How can a small helical protein grip a surface that is partly oily and partly charged? Nonpolar side chains favor burial, while charged and polar groups need partners to repay the water they lose. The target here, DNA topoisomerase IV from unclassified Flavobacteriaceae (possibly a single domain), mixes these chemistries across a site made largely of strands and loops.

Target sequence: MRLFFRFVLVFILFTACYTTERNCKPFQTGSYSFYTVVDGDTLSSRFVRNDSIEIDYFFATPDTANIRWVSDCECIVTKRNPLTFQEAKAVQMKILSTFEDGYIFEYNLVGDRSNVQRGRVKREME

Starting minibinder sequence: SDEEIKELIRALVKLLKRLEAERAALEAAGEEDSPEGKRVSRLIEAVEKELRKFKYVIFFLFSNEQ

Structure prediction before any mutation:
């Protein structure tokens, strides 16, 4: 009876301790970097985000987008000053996985699930 | 047509990298304010403006290469 009670206590502690959840809220704000490779040449982008806007420093020229979070992990991105017809289209962004130093996301034009891309960003430490 | 856009972006990026290397050489020589340095800076600005038009397209077309 005492040995059975000890196994039950250990089991209860294990079940209470091993609940993990993707936590996207800390990544709704802050500073981030993204790198892509074009034919062996690296292009980089740094961006900052708060609850309602994202400013992208793709090259030297800042580019502002409106952000609307539709869930903790999913937002709609719309450029404020689009340069082209294609740039004016809204983009859906979804955080798929989170790490201490960043997240993996997927990205598609709103209403077009046939072309979904994935990327990784790093959180900038200041 | 996606491939045609990718080739244009590749050409613009290679041009940008060449121009940036040229600007760096001019700065090392103290020539960044010369007529040639100003011309290279204007060209870099123009190429960056063109690439910005393709930012999301670059993201969609090349993001799987990481």
């Amino acid at each position: 009876m005492r040995l059975f009670f000890r196994f039950v206590l250990v089991f209860i502690l294990f079940t209470a301790c091993y609940t993990t959840e993707r936590n996207c809220k800390p990544f709704q704000t802050g500073s981030y970097s993204f790198y892509t490779v074009v034919d062996g040449d690296t292009l980089s982008s740094r961006f900052v985000r708060n609850d309602s806007i994202e400013i992208d420093y793709f090259f030297a020229t800042p580019d502002t987008a409106n952000i609307r979070w539709v869930s903790d992990c999913e937002c709609i991105v719309t450029k404020r000053n689009p340069l082209t017809f294609q740039e004016a289209k809204a983009v859906q962004m979804k955080i798929l996985s989170t790490f201490e130093d960043g997240y993996i996301f997927e990205y598609n034009l709103v209403g077009d699930r046939s072309n979904v891309q994935r990327g990784r960003v790093k959180r900038e430490m200041e | 047509s996606d491939e045609e856009i990718k080739e244009l972006i590749r050409a613009l990026v290679k041009l940008l990298k060449r121009l940036e290397a040229e600007r760096a050489a001019l700065e090392a020589a103290g020539e960044e304010d010369s007529p040639e340095g100003k011309r290279v800076s204007r060209l870099i600005e123009a190429v960056e403006k063109e690439l910005r038009k393709f930012k999301y397209v670059i993201f969609f077309l090349f993001s799987n290469e990481q």

All structures and outcomes here are a model's predictions, plausible but untested. Every replacement is in the binder, and each variant is compared with the reference, the best design so far. The model cannot confidently place the starting design on the target.

## Variant 1

Q: Good or bad for binding: lysine 17 to histidine with arginine 52 to glutamate?

A: Bad, by prediction. Each helix gives up a positive charge, but neither design docks convincingly, so contacts offer no explanation.

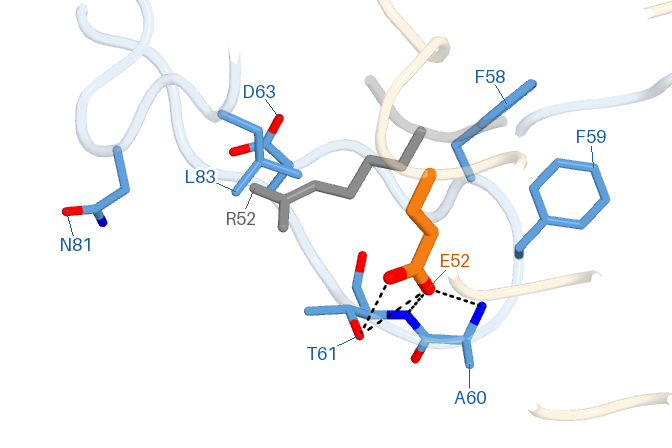
Arginine 52 to glutamate near target Phe58, Thr61 and Asp63, with the old side chain gray, the new one orange and target residues blue. The close-ups each come from a single predicted structure, whose polar contacts are dashed; the text follows the consensus of the predictions, so the two can differ.

## Variant 2

Q: Does binding strengthen with lysine 17 to arginine, glutamate 48 to aspartate and arginine 52 to phenylalanine?

A: No, predicted binding weakens. Two replacements preserve charge and the third trades it for a ring. Placement stays uncertain, leaving the cause open.

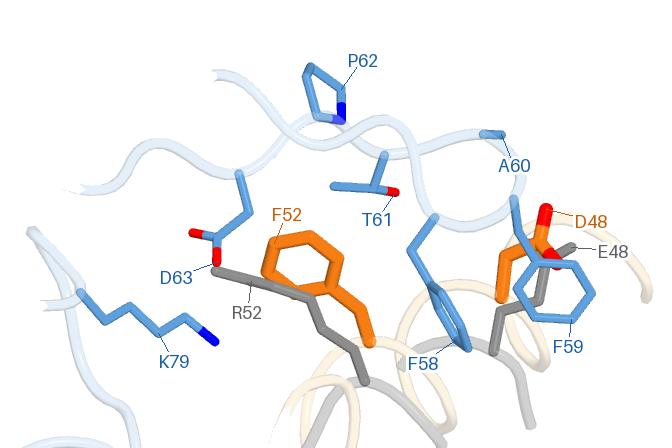
Arginine 52 to phenylalanine and glutamate 48 to aspartate, near target Phe58, Phe59 and Thr61.

## Variant 3

Q: True or false: phenylalanine 60 to leucine would favor binding.

A: False; modelled binding is about the same. This second-helix position stays hydrophobic, and there is still no reliable interface to inspect.

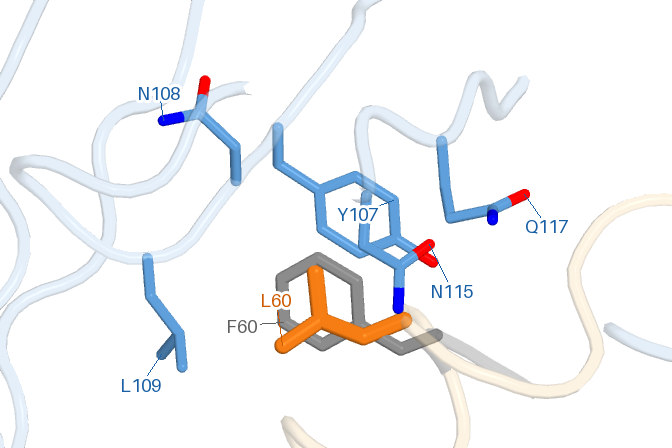
Phenylalanine 60 to leucine, near target Tyr107, Leu109 and Gln117.

## Variant 4

Q: Are glutamate 7 to glutamine, lysine 55 to arginine and serine 63 to alanine together positive, negative or null for affinity?

A: Null, the model suggests. These conservative replacements leave the binder's position unresolved.

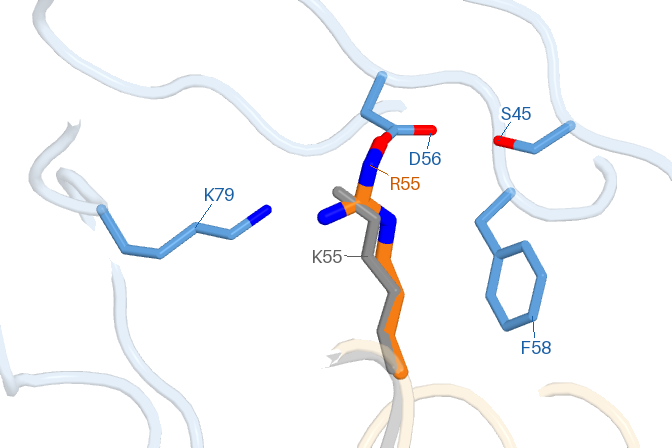
Lysine 55 to arginine, near target Ser45, Asp56 and Phe58.

## Variant 5

Q: Which way does binding move with lysine 17 to glutamate, glutamate 48 to aspartate and phenylalanine 59 to methionine?

A: Downward, as computed. A charge reverses, an acid shortens and a ring disappears, but without a trustworthy pose none can be blamed.

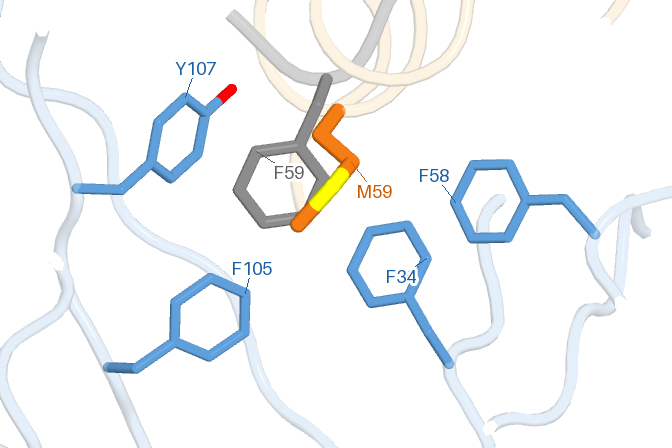
Phenylalanine 59 to methionine, near target Phe34 and Tyr107.

## Variant 6

Q: Good or bad for binding: leucine 51 to glutamate, arginine 52 to lysine and phenylalanine 62 to tyrosine?

A: Bad, in the model. Two nonpolar positions in the second helix become more polar, though docking is too uncertain to show whether that matters.

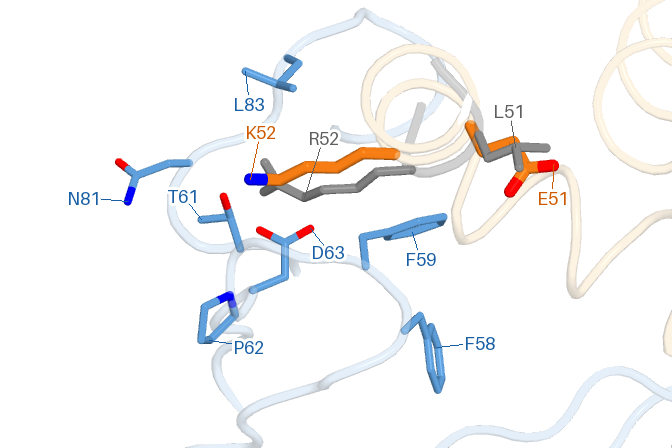
Arginine 52 to lysine and leucine 51 to glutamate, near target Phe58, Phe59 and Thr61.

## Variant 7

Q: Does tyrosine 56 to arginine strengthen binding?

A: Yes, predicted binding strengthens, and this variant becomes the reference. A well-defined pose appears, with Arg56 in the second helix hydrogen-bonding to the backbone of target Gln86, Glu87 and Lys89 and resting against the first two. Arginine can donate to several carbonyl oxygens at once, unlike tyrosine's single hydroxyl, which probably anchors the helix.

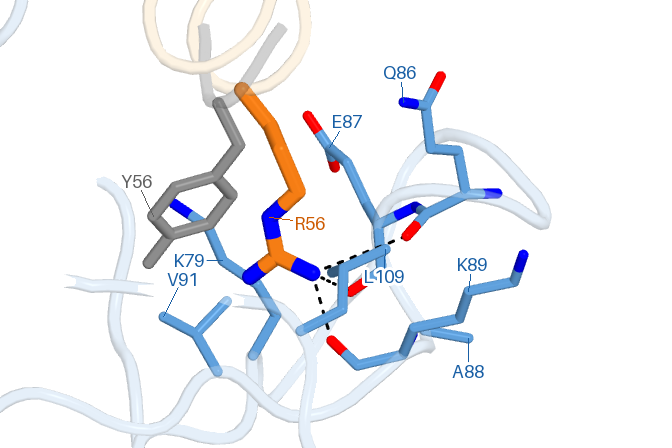
Tyrosine 56 to arginine, near target Gln86, Glu87 and Lys89.

## Variant 8

Q: True or false: phenylalanine 59 to histidine, phenylalanine 60 to tryptophan and asparagine 64 to phenylalanine would favor binding.

A: False; they are expected to disfavor it. In the reference, binder Phe59 lies against target Phe34 and Tyr107, binder Phe60 covers target Tyr107, Asn108, Leu109 and Gln117, and Asn64 has no lasting partner. The variant loses its defined pose. Histidine may be too polar for this patch, or tryptophan too bulky.

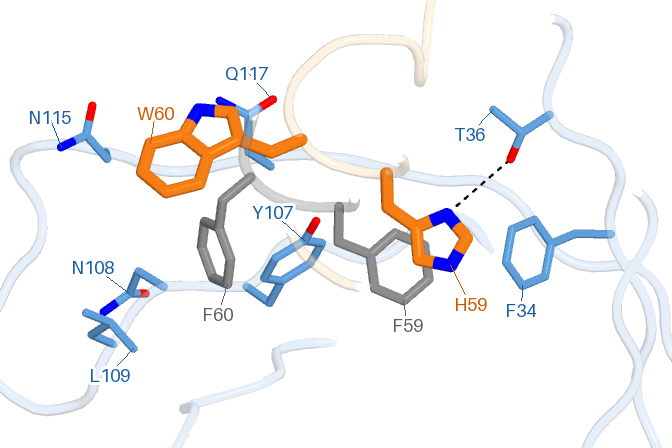
Phenylalanine 60 to tryptophan and phenylalanine 59 to histidine, near target Phe34, Tyr107 and Leu109.

## Variant 9

Q: Are glutamate 48 to glutamine, lysine 55 to arginine and asparagine 64 to glycine together positive, negative or null for affinity?

A: Positive, by prediction, so all three enter the reference. Arg55 keeps lysine's salt bridge to target Asp56 and contact with target Phe58, adds a hydrogen bond to target Ser45, and avoids the close like-charge approach to target Lys79. Position 48 still meets target Phe59, Gly64 grazes target Gln117, and binder Ile58 gains target Phe58. Arginine's broader head plausibly helps, though it brought no gain in variant 4, which lacked Arg56.

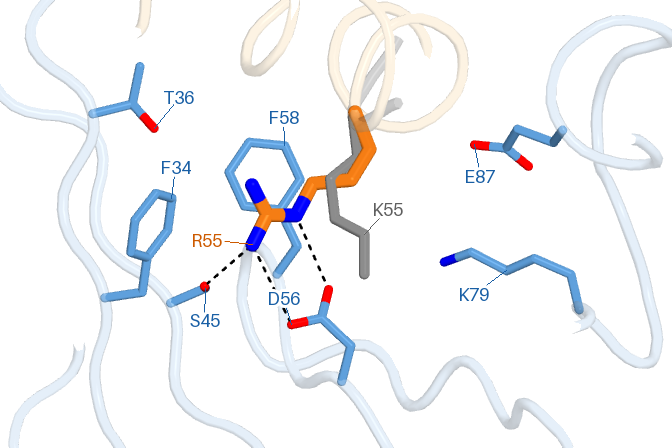
Lysine 55 to arginine, near target Ser45, Asp56, Phe58 and Lys79.

## Variant 10

Q: Which way does binding move with arginine 10 to tyrosine, phenylalanine 60 to leucine and glutamate 65 to glutamine?

A: Downward, in the model. Position 10 adds target Val38 to its contact with Asp39. Leu60 nestles against only Tyr107 of the four target residues phenylalanine covered, though it forms a backbone hydrogen bond with Gln117. In the tail, Gln65 loses glutamate's bond to the target Asp39 backbone. Binder Arg55 gains a salt bridge to target Asp63 but releases Ser45. The losses may outweigh the gains.

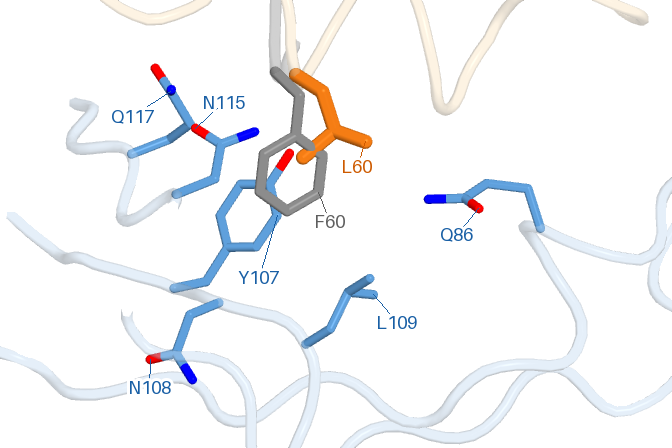
Phenylalanine 60 to leucine, near target Tyr107, Asn108, Leu109 and Gln117.

## Variant 11

Q: Good or bad for binding: arginine 55 to isoleucine, phenylalanine 59 to arginine and glutamate 65 to arginine?

A: Very bad, as computed. The model can no longer place the binder. Isoleucine cannot reproduce Arg55's bonds to target Ser45 and Asp56, position 59 brings a charge to the target's Phe34 and Tyr107 rings, and position 65 loses the acid that bonded to target Asp39's backbone. Any of these could contribute.

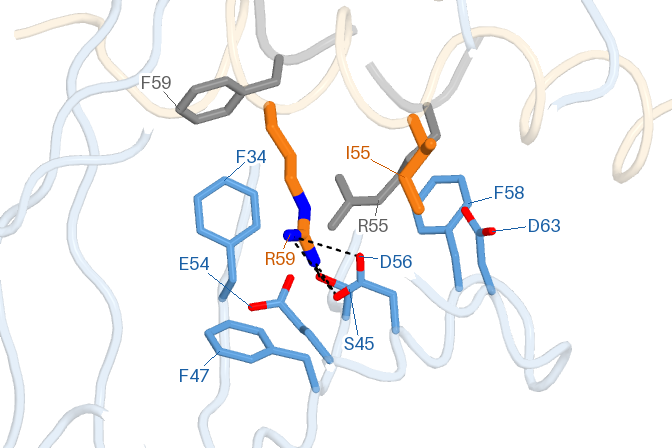
Phenylalanine 59 to arginine and arginine 55 to isoleucine, near target Phe34, Ser45 and Asp56.

## Variant 12

Q: Does binding strengthen with glutamine 48 to valine, phenylalanine 60 to tyrosine and glycine 64 to aspartate?

A: No, modelled binding weakens, and the pose becomes uncertain. Valine may not reach target Phe59 as glutamine did, tyrosine adds a hydroxyl near target Leu109, and aspartate restricts a tail that brushed target Gln117. Their effects cannot be separated.

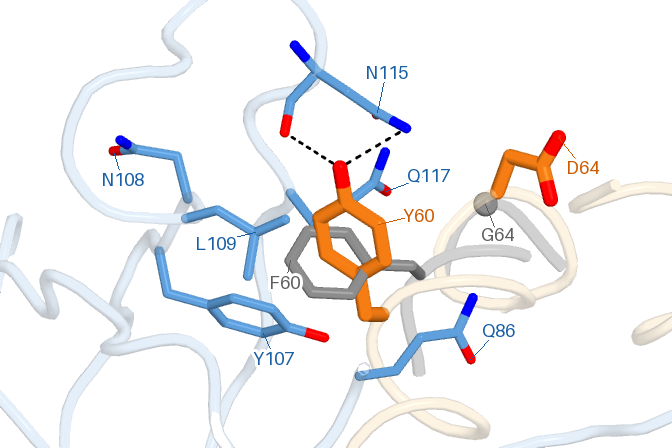
Phenylalanine 60 to tyrosine and glycine 64 to aspartate, near target Tyr107, Leu109 and Gln117.

## Variant 13

Q: True or false: phenylalanine 59 to leucine with serine 63 to glycine would favor binding.

A: True, by prediction, and both are carried forward. Leu59 retains target Phe34 and Tyr107 and adds a backbone hydrogen bond with Tyr107. Whereas Ser63 only skimmed target Gln117 and Arg118, Gly63 makes a backbone bond with target Thr36. Binder Phe60 gains one with target Asn115, although binder Ile58 leaves target Phe58. Smaller residues may let the main chain settle closer.

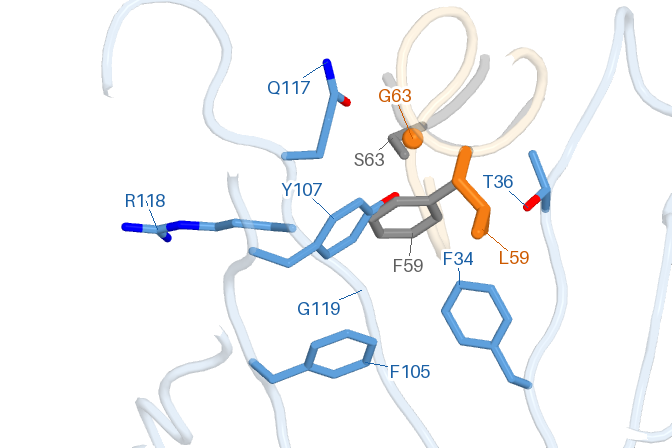
Phenylalanine 59 to leucine and serine 63 to glycine, near target Phe34, Thr36 and Tyr107.

## Variant 14

Q: Are arginine 55 to leucine and leucine 59 to isoleucine together positive, negative or null for affinity?

A: Negative, the model suggests. Leu55 still touches target Phe58 but forfeits the bonds to Ser45 and Asp56. Ile59 keeps target Tyr107 and loses Phe34, perhaps because it branches nearer the backbone. Oiliness alone seems insufficient for this pair of positions.

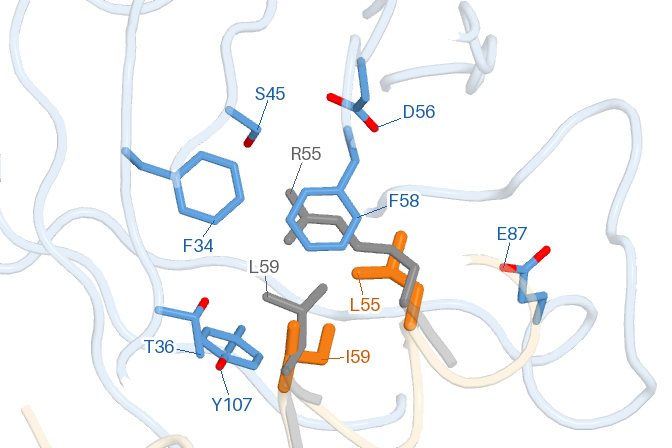
Leucine 59 to isoleucine and arginine 55 to leucine, near target Phe34, Asp56 and Tyr107.

## Variant 15

Q: Which way does binding move with lysine 14 to leucine?

A: Neither way appreciably, as computed, so the reference stands. The first helix loses a salt bridge to target Asp41, and leucine finds no stable partner. Water may compete well enough for these charges that pairing them is worth little.

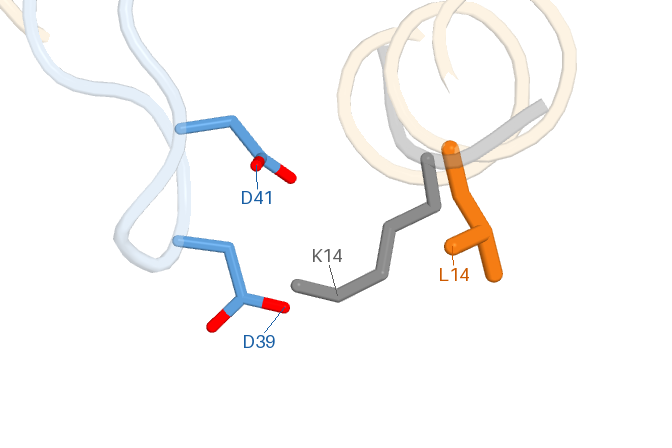
Lysine 14 to leucine, near target Asp39 and Asp41.

## Variant 16

Q: Good or bad for binding: arginine 10 to tyrosine, phenylalanine 60 to leucine and glutamine 66 to serine?

A: Good, by prediction, giving a new reference. Tyr10 trades a salt bridge with target Asp39 for packing against Val38 and Asp39. Leu60 keeps target Tyr107, Leu109 and the backbone bond with Gln117, but releases Asn108 and Asn115. Residue 66 moves from target Val37 to Arg120, Val121 and Lys122, while binder Arg56 shifts from target Gln86 toward Lys79 and Val91.

The first two replacements also appear in the unsuccessful variant 10. The difference could lie in the third replacement or in the Leu59 and Gly63 adopted since.

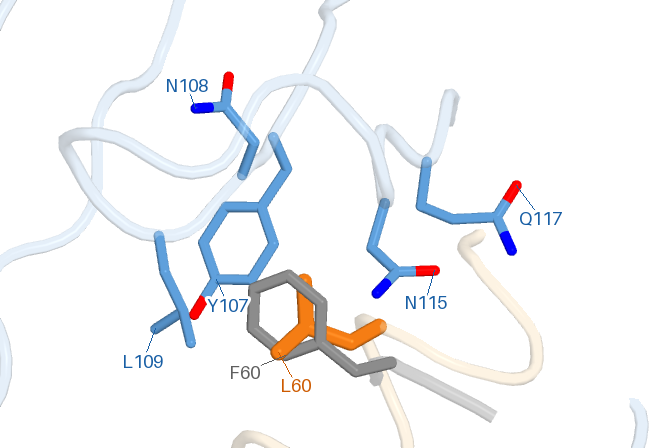
Phenylalanine 60 to leucine, near target Tyr107, Leu109, Asn115 and Gln117.

## Variant 17

Q: Does glutamate 65 to glutamine strengthen binding?

A: No, predicted binding stays about the same, and glutamate remains. Both residues lie against target Tyr35 and bond to it backbone to backbone, which presumably makes the charge unimportant here.

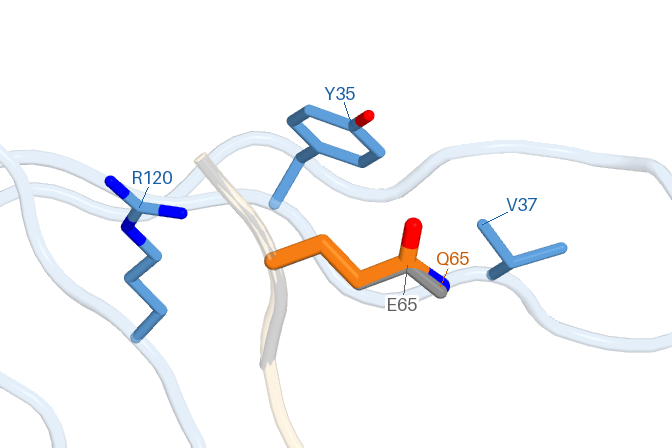
Glutamate 65 to glutamine, near target Tyr35, Val37 and Arg120.

## What the predictions favor

The best design is variant 16, combining the replacements of variants 7, 9, 13 and 16. Its modelled interface is confident, and its predicted binding far exceeds that of the start.

Final sequence: SDEEIKELIYALVKLLKRLEAERAALEAAGEEDSPEGKRVSRLIEAVQKELRKFRRVILLLFGGES

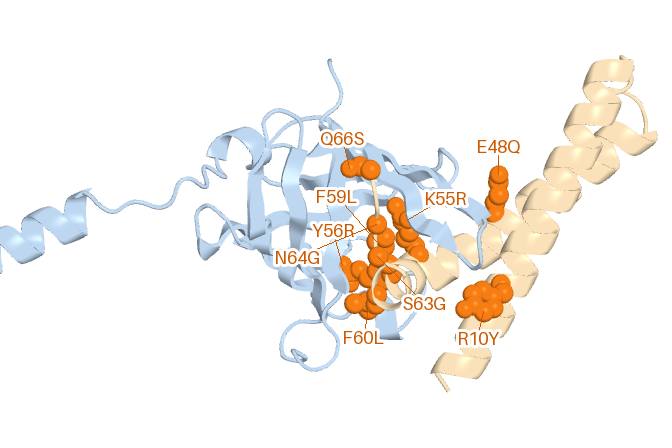
The final complex, with the target pale blue, the binder pale orange and side chains that differ from the start as orange spheres.

The predictions favor an interface carried by the second helix and tail. Position 56 calls for arginine, the only replacement to help on its own, finally bonding to the backbone of target Val77, Glu87 and Lys89. Arginine also suits position 55, between target Ser45, Asp56 and Phe58. Leucines at 59 and 60 fit the hydrophobic patch of target Phe34, Tyr107 and Leu109. Glycines at 63 and 64 accompany a tail whose backbone bonds with target Tyr35, Thr36 and Arg120. In the first helix, tyrosine at 10 suits target Val38, while the charges at 14 and 65 look dispensable.

The choices to avoid are nonpolar residues at 55, polar, charged or beta-branched residues at 59, and rings larger than phenylalanine at 60. These warnings are inferences, since each comes from variants carrying several replacements.